# Nanobody variants against a Bacteroidota nucleotidyltransferase domain protein

The starting design is a 124-residue nanobody (VHH) modelled against a largely helical face of its target, a polymerase beta nucleotidyltransferase domain-containing protein from Bacteroidota. All structures and binding effects described here are computed, not measured.

Target sequence: MQPDLNKLLDLEKLIPLLENHQVNKAYLFGSILNENFDSNTSDFDFLVEIDEADPLVKGELLISLWDKLESLTNRKVDLLTPESLTNPILKKSIDANKMKIYDRSGAEVFD

Starting design: EVQLVESGGGLVKPGGSLRLSCAASGFTISDYLLAWFRQAPGKEREFVSAIDEDGRTDYADSVKGRFTISRDNAKNSLYLQMNSLRAEDTAVYYCAALNLGGPPDDNRLRNNYWGQGTLVTVSS

Co-folded model of the target and the binder:
Amino acid sequence: MQPDLNKLLDLEKLIPLLENHQVNKAYLFGSILNENFDSNTSDFDFLVEIDEADPLVKGELLISLWDKLESLTNRKVDLLTPESLTNPILKKSIDANKMKIYDRSGAEVFD
Amino acid sequence: EVQLVESGGGLVKPGGSLRLSCAASGFTISDYLLAWFRQAPGKEREFVSAIDEDGRTDYADSVKGRFTISRDNAKNSLYLQMNSLRAEDTAVYYCAALNLGGPPDDNRLRNNYWGQGTLVTVSS
Repeated sequence: MQPDLNKLLDLEKLIPLLENHQVNKAYLFGSILNENFDSNTSDFDFLVEIDEADPLVKGELLISLWDKLESLTNRKVDLLTPESLTNPILKKSIDANKMKIYDRSGAEVFD
Repeated sequence: EVQLVESGGGLVKPGGSLRLSCAASGFTISDYLLAWFRQAPGKEREFVSAIDEDGRTDYADSVKGRFTISRDNAKNSLYLQMNSLRAEDTAVYYCAALNLGGPPDDNRLRNNYWGQGTLVTVSS
């Protein structure tokens, strides 16, 4: 039985947070998307595309976003970018099983 | 055990100086972007300074010209030299490390770590 993501993630606060950190697209992956997720103890795994070319500024945005996501979820958060997925087996697994939760374009949004 | 441990905090008068250190153990900092954040009572944690793997630095406007970040990969440590301290610099200071290249192959290591904090109080 999958958790109710709307109860675990305060979308009213989450979306402005992502917008304020130059996030183009954001995804959940890992245990939150399956029956093994423990709503009290499991970590959140996010994959985010940051619209920033400078690695220093991008890193600052990522650390700030990470801090605020842990505050919002009250849990440990693992925060990855597409550029950090250098292992092709892991990348394929995440790409096949991720769920989009934010898209700056507004063209499509999954919950 | 993987840790970031801050030290060097304390009580200092306005105009004074402190040097904060952040020692890493259980991993090497060379491939990590490193940063200092601070949290004043009743406020959200805010960015102070960052230094990337190549030694490029950035600073919040409120500390620019007064604070200097540095790293010493041989000592596995991050530093923050704080000069011309003001009452508004009073906060718990945290170091952070983030690997932009993604999670390490060792599954005990994480992509990102926070330190535990060190208190800096600037008061007459």

Residues are numbered sequentially along each chain, without an antibody numbering scheme. Binder Leu33, Phe37, Phe47, Leu98 and Trp114 lie along the target helix that includes Leu56, Ile63 and Trp66. Binder Glu44, Arg45 and Arg56 form salt bridges with target Lys68, Asp67 and Asp54, respectively, and CDR3 reaches across to target Leu80.

Each variant is built on the best design so far and compared with it. Substitutions are carried forward only where stated.

## CDR2 and CDR3 around the helix

A97R replaces a CDR3 alanine that only grazes target Trp66. Predicted binding is far weaker, and the variant cannot be placed reliably on the target. Arginine may be too large for the base of the loop, though no contacts are available to confirm this.

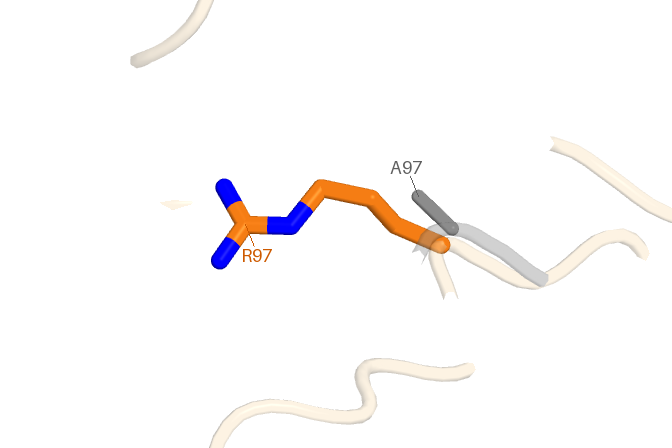
A97R is laid onto the earlier design's pose, with the old side chain gray and the new one orange; target residues, blue in other close-ups, are too distant to appear. Dashes in these pictures mark polar contacts in a single prediction; the text goes by what most predictions agree on, which may be fewer bonds.

T57M changes a CDR2 threonine in marginal contact with target Leu56. Expected affinity is about the same. Methionine makes equally little contact, suggesting that this side chain contributes little to the interface.

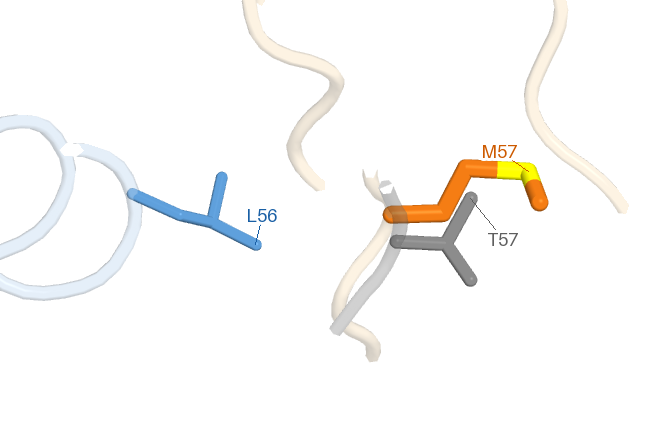
T57M is shown with target Leu56.

L100N puts a polar amide in place of the CDR3 leucine resting on target Pro55. Predicted binding hardly changes. Asn100 gives up that packing and only brushes target Ser84. Binder Arg45 gains a backbone hydrogen bond to target Lys68, while binder Arg56 and Asn111 lose contacts with target Leu56 and Leu79. The leucine's packing appears dispensable in this design.

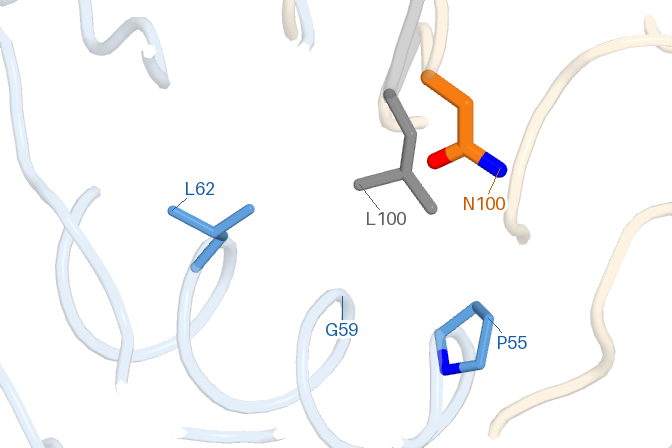
L100N is shown with target Pro55, Gly59 and Leu62.

R110K alters a CDR3 arginine that hydrogen-bonds to the backbone of target Val77 and lies near the similarly charged target Lys76. Predicted affinity stays level. Lysine instead forms a salt bridge with target Asp43, and binder Asp52 settles against target Leu56. The exchanged interactions may be of similar value.

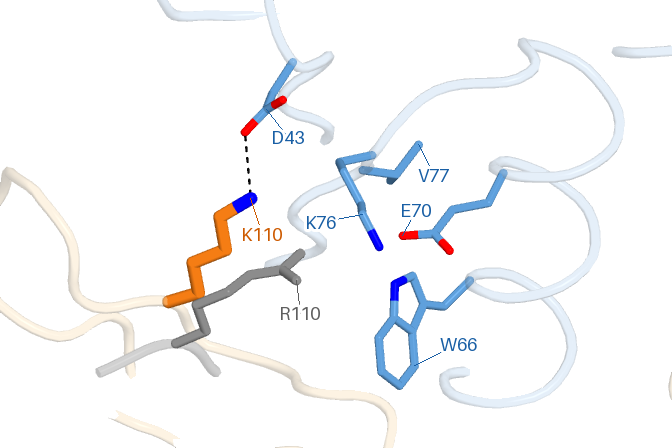
R110K is shown with target Asp43, Trp66, Glu70, Lys76 and Val77.

A50Q lengthens a CDR2 side chain that lightly touches target Leu56 and Glu60. The substitution is expected to reduce affinity sharply, and no dependable pose emerges. The space against the helix is probably too tight for glutamine.

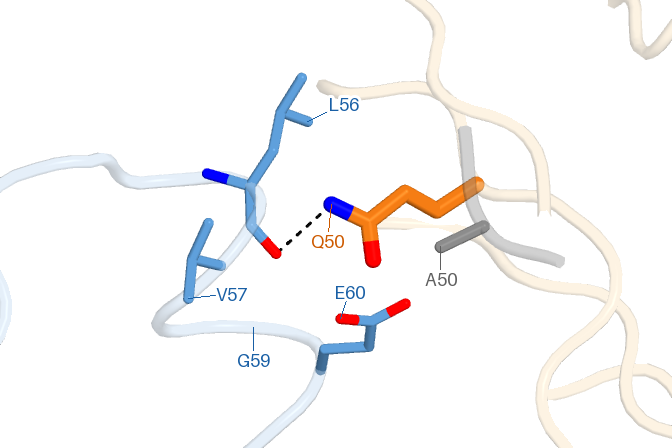
A50Q is shown with target Leu56, Val57, Gly59 and Glu60.

## The CDR3 turn and the start of the helix

G102A adds a methyl group to a CDR3 glycine that skims target Ser84. Predicted binding is essentially unchanged. Ala102 packs against target Thr86, but binder Asn111 loses its hydrogen bond to the backbone of target Leu79, so the gain and loss may cancel.

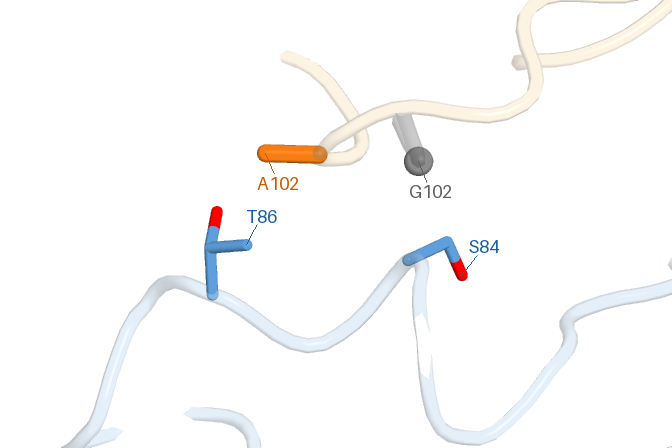
G102A is shown with target Ser84 and Thr86.

L33N replaces the CDR1 leucine that lies against target Leu56, Gly59 and Ile63. Predicted binding is weaker. Asn33 hydrogen-bonds to the backbone of target Pro55, and binder Asp52 gains contact with target Leu56. These gains apparently do not make up for removing a hydrophobic side chain from a nonpolar patch.

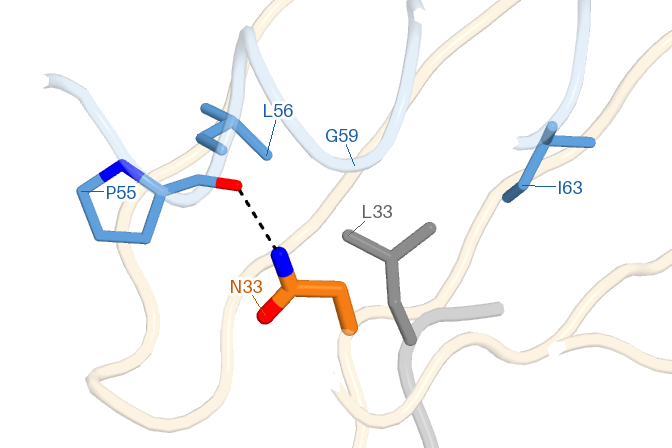
L33N is shown with target Pro55, Leu56, Gly59 and Ile63.

G102P puts proline in place of the binder glycine that skims target Ser84. It is expected to enhance affinity and is carried forward. Pro102 touches target Ser84 and Thr86 only lightly, and binder Arg110 and Asn111 lose their hydrogen bonds to the target backbone, so contacts do not explain the gain. Proline may hold the loop in a useful shape by restricting the backbone more than glycine or alanine can.

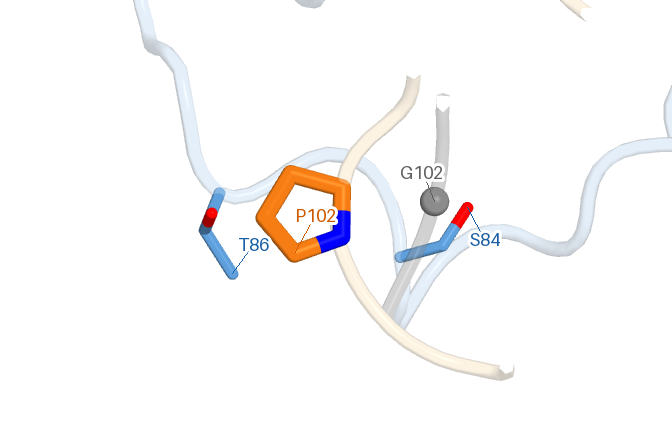
G102P is shown with target Ser84 and Thr86.

A50K introduces a positive charge at the binder alanine that now sits against target Glu60. Predicted binding is much weaker, with no reliable bound arrangement. Although lysine could in principle pair with the glutamate, both it and glutamine fare badly here, which points to a size limit.

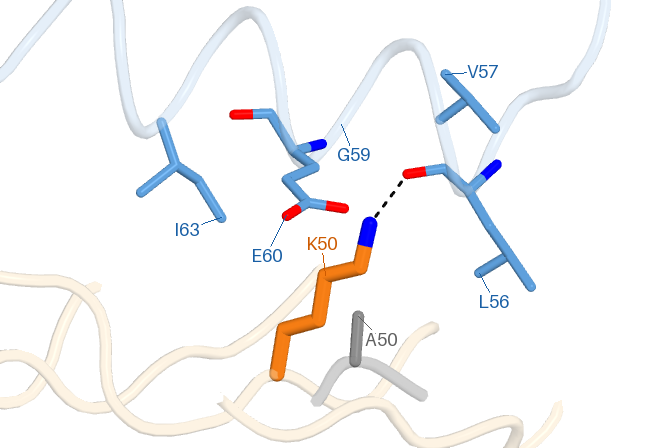
A50K is shown with target Leu56, Val57, Gly59, Glu60 and Ile63.

G101Y adds an aromatic ring to a CDR3 glycine in slight contact with target Ser84. Predicted binding is stronger, and Tyr101 joins Pro102 in the best design so far. The tyrosine lies against target Glu83. Binder Pro102 now packs against target Ser84, and the backbones of binder Pro102 and Pro103 hydrogen-bond to target Thr86, although Pro103 leaves target Leu90. The ring probably adds contact surface while helping to seat the whole turn.

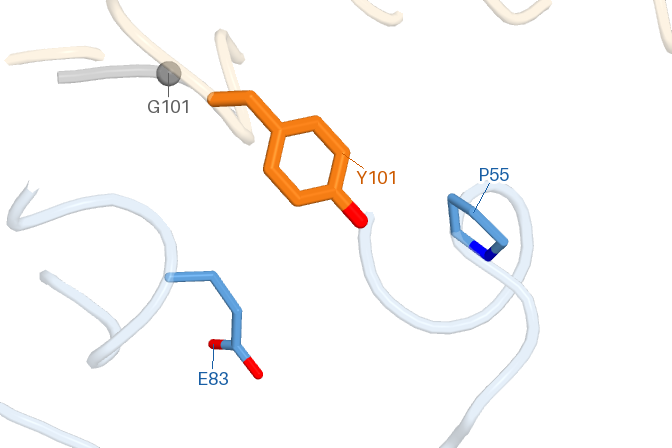
G101Y is shown with target Pro55 and Glu83.

## The central helix and the surrounding rim

L98F enlarges the CDR3 leucine nestled against target Gly59, Leu62 and Ile63. This is expected to reduce affinity. Phe98 keeps the latter two contacts but loses Gly59. Binder Leu109 also leaves target Phe29, and binder Arg110 approaches the positive charge of target Lys76. The flat ring likely fits the helix less well and shifts the loop.

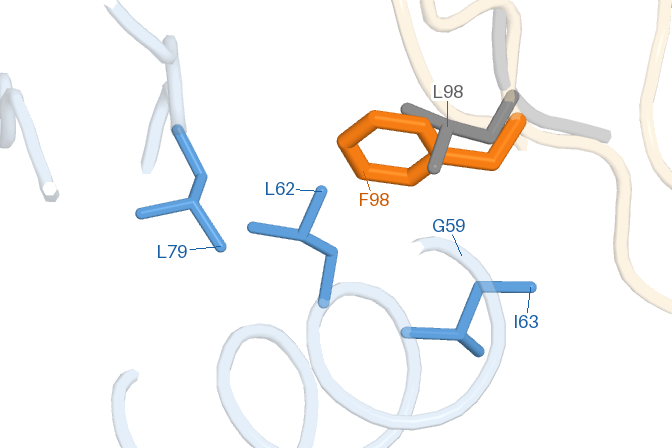
L98F is shown with target Gly59, Leu62, Ile63 and Leu79.

R56K changes the CDR2 arginine that pairs with target Asp54 and leans on target Leu56. Computed binding is about the same. Lysine preserves both interactions, so either long, positive side chain seems adequate.

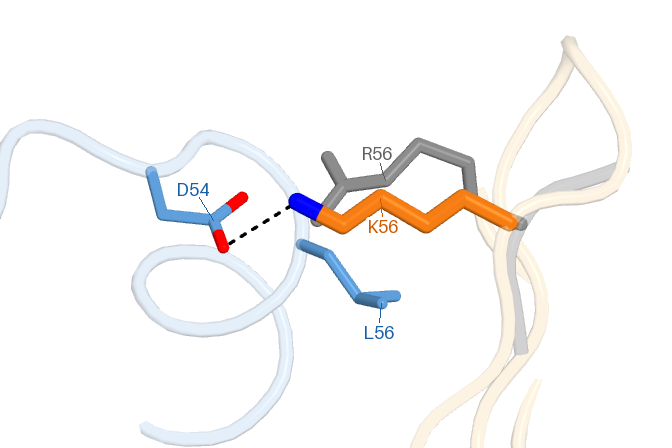
R56K is shown with target Asp54 and Leu56.

D106I replaces a CDR3 aspartate whose backbone hydrogen-bonds to target Asn87. Predicted binding weakens. Ile106 loses that bond and only grazes the asparagine. The bond from binder Pro103 to target Thr86 also disappears, and binder Arg110 nears target Lys76. A branched, hydrophobic residue may disturb the loop shape that supports these bonds.

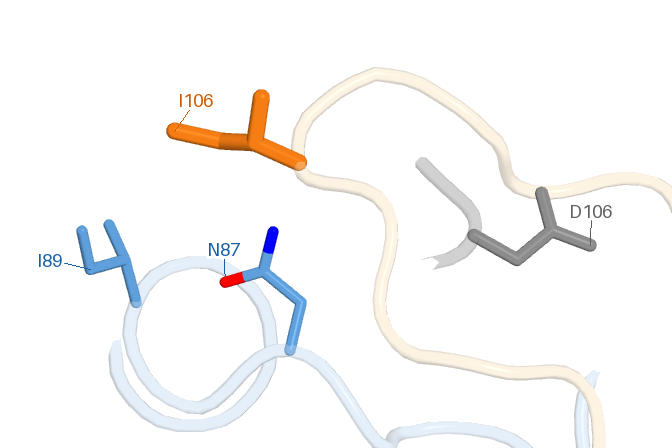
D106I is shown with target Asn87 and Ile89, with the old binder laid onto the new pose.

L100V shortens the binder leucine that now rests on target Pro55 and Lys58. A large reduction in affinity is expected. Val100 has no persistent target contact, binder Pro102 and Pro103 lose their bonds to target Thr86, and binder Ala96 leaves target Ile63. Binder Arg110 does gain a salt bridge to target Asp43.

Because asparagine is tolerated here in the starting design, lost packing alone is an incomplete explanation. Valine's branching next to the backbone may distort the turn, or the position may be more demanding once Tyr101 and Pro102 are present.

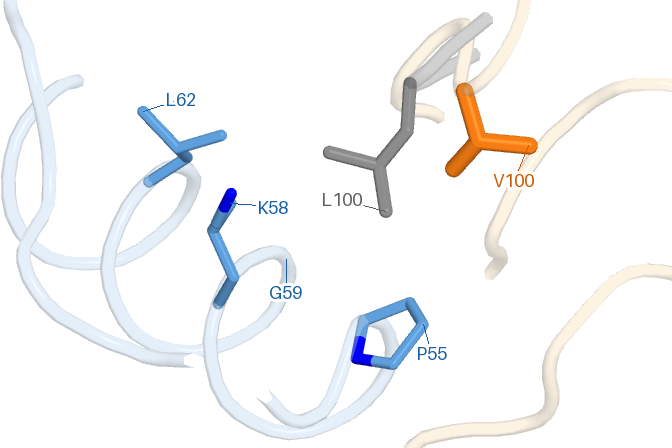
L100V is shown with target Pro55, Lys58, Gly59 and Leu62.

P102N exchanges the binder proline that contacts target Ser84 and bonds through its backbone to target Thr86. The variant's predicted binding is weaker. Asn102 makes no lasting contact, and binder Pro103 and Asp106 lose their backbone bonds to target Thr86 and Asn87. These wider losses fit the idea that proline organizes the loop.

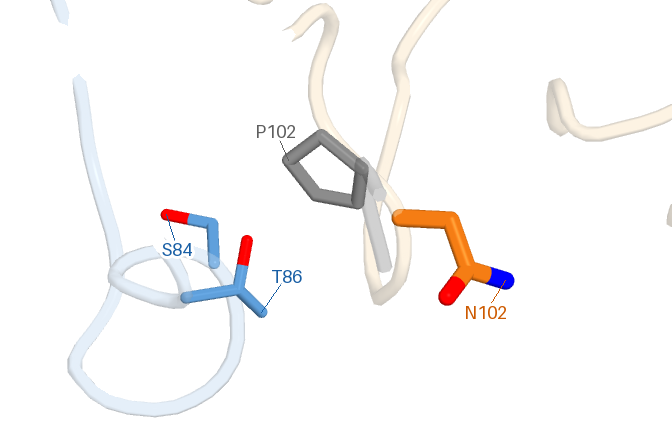
P102N is shown with target Ser84 and Thr86.

I51V trims a CDR2 isoleucine that scarcely reaches target Leu56. Expected affinity holds steady. Valine keeps the same faint contact, and binder Arg110 moves near target Lys76. The missing carbon seems to matter little at this peripheral position.

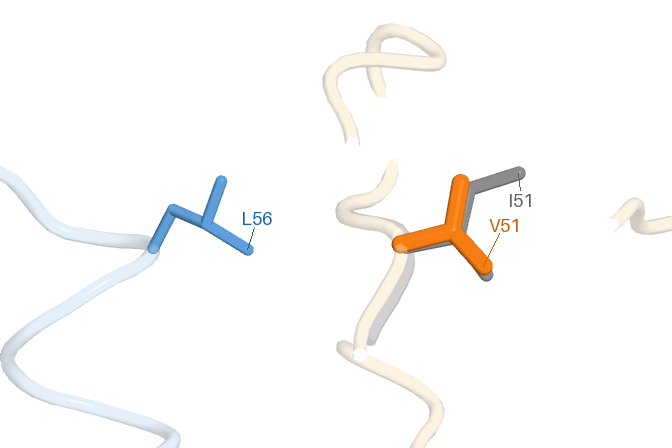
I51V is shown with target Leu56.

N112L places a similarly sized, nonpolar side chain at the CDR3 asparagine lying against target Trp66. It is expected to enhance affinity and is kept. Leu112 contacts both target Ile63 and Trp66, while binder Trp114 loses its packing with that tryptophan and binder Leu109 leaves target Phe29. Leucine probably suits this hydrophobic surface better than an amide, which is costly to remove from water.

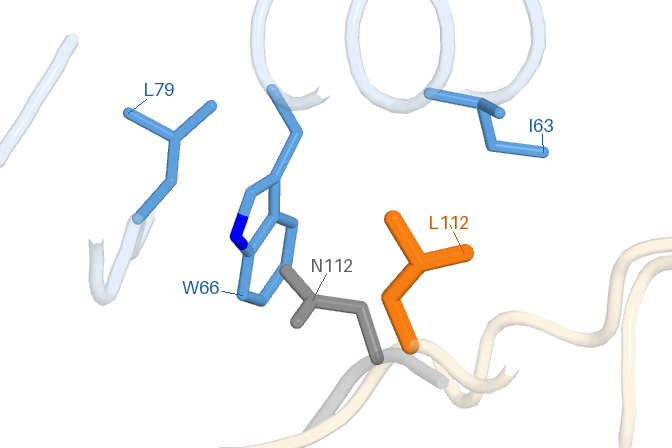
N112L is shown with target Ile63, Trp66 and Leu79.

## The whole interface

The best design overall is G101Y+G102P+N112L. Its predicted binding is far stronger than that of the starting design, and its interface is modelled with confidence.

Final design: EVQLVESGGGLVKPGGSLRLSCAASGFTISDYLLAWFRQAPGKEREFVSAIDEDGRTDYADSVKGRFTISRDNAKNSLYLQMNSLRAEDTAVYYCAALNLYPPPDDNRLRNLYWGQGTLVTVSS

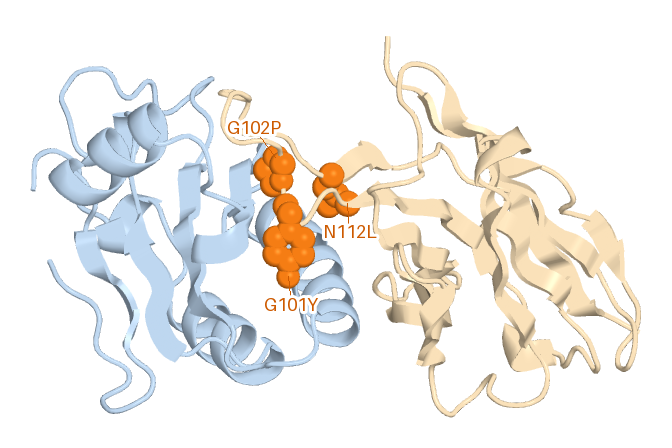
The final complex is shown with the target pale blue, the binder pale orange and the side chains of G101Y+G102P+N112L as orange spheres.

The predictions favor hydrophobic coverage of the target helix from Leu56 to Trp66. Leucine is preferred to asparagine at binder positions 33 and 112, and to phenylalanine at 98. Binder Phe37, Phe47 and Trp114 complete this surface, bordered by salt bridges from binder Glu44, Arg45 and Arg56. Of these six positions, only 56 is varied, and lysine serves about as well there.

Along target Glu83 to Asn87, the predictions favor a well-ordered CDR3 turn, with binder Tyr101 supplying packing and Pro102 likely positioning the backbone for hydrogen bonds. Binder positions 51, 57 and 110 tolerate the substitutions tried.

The largest predicted penalties come from long side chains in place of binder Ala50 or Ala97, and from valine at binder position 100. Isoleucine at binder position 106 is also disfavored. The computed preference is to keep both alanines small and to avoid side chains that branch next to the backbone at 100 and 106.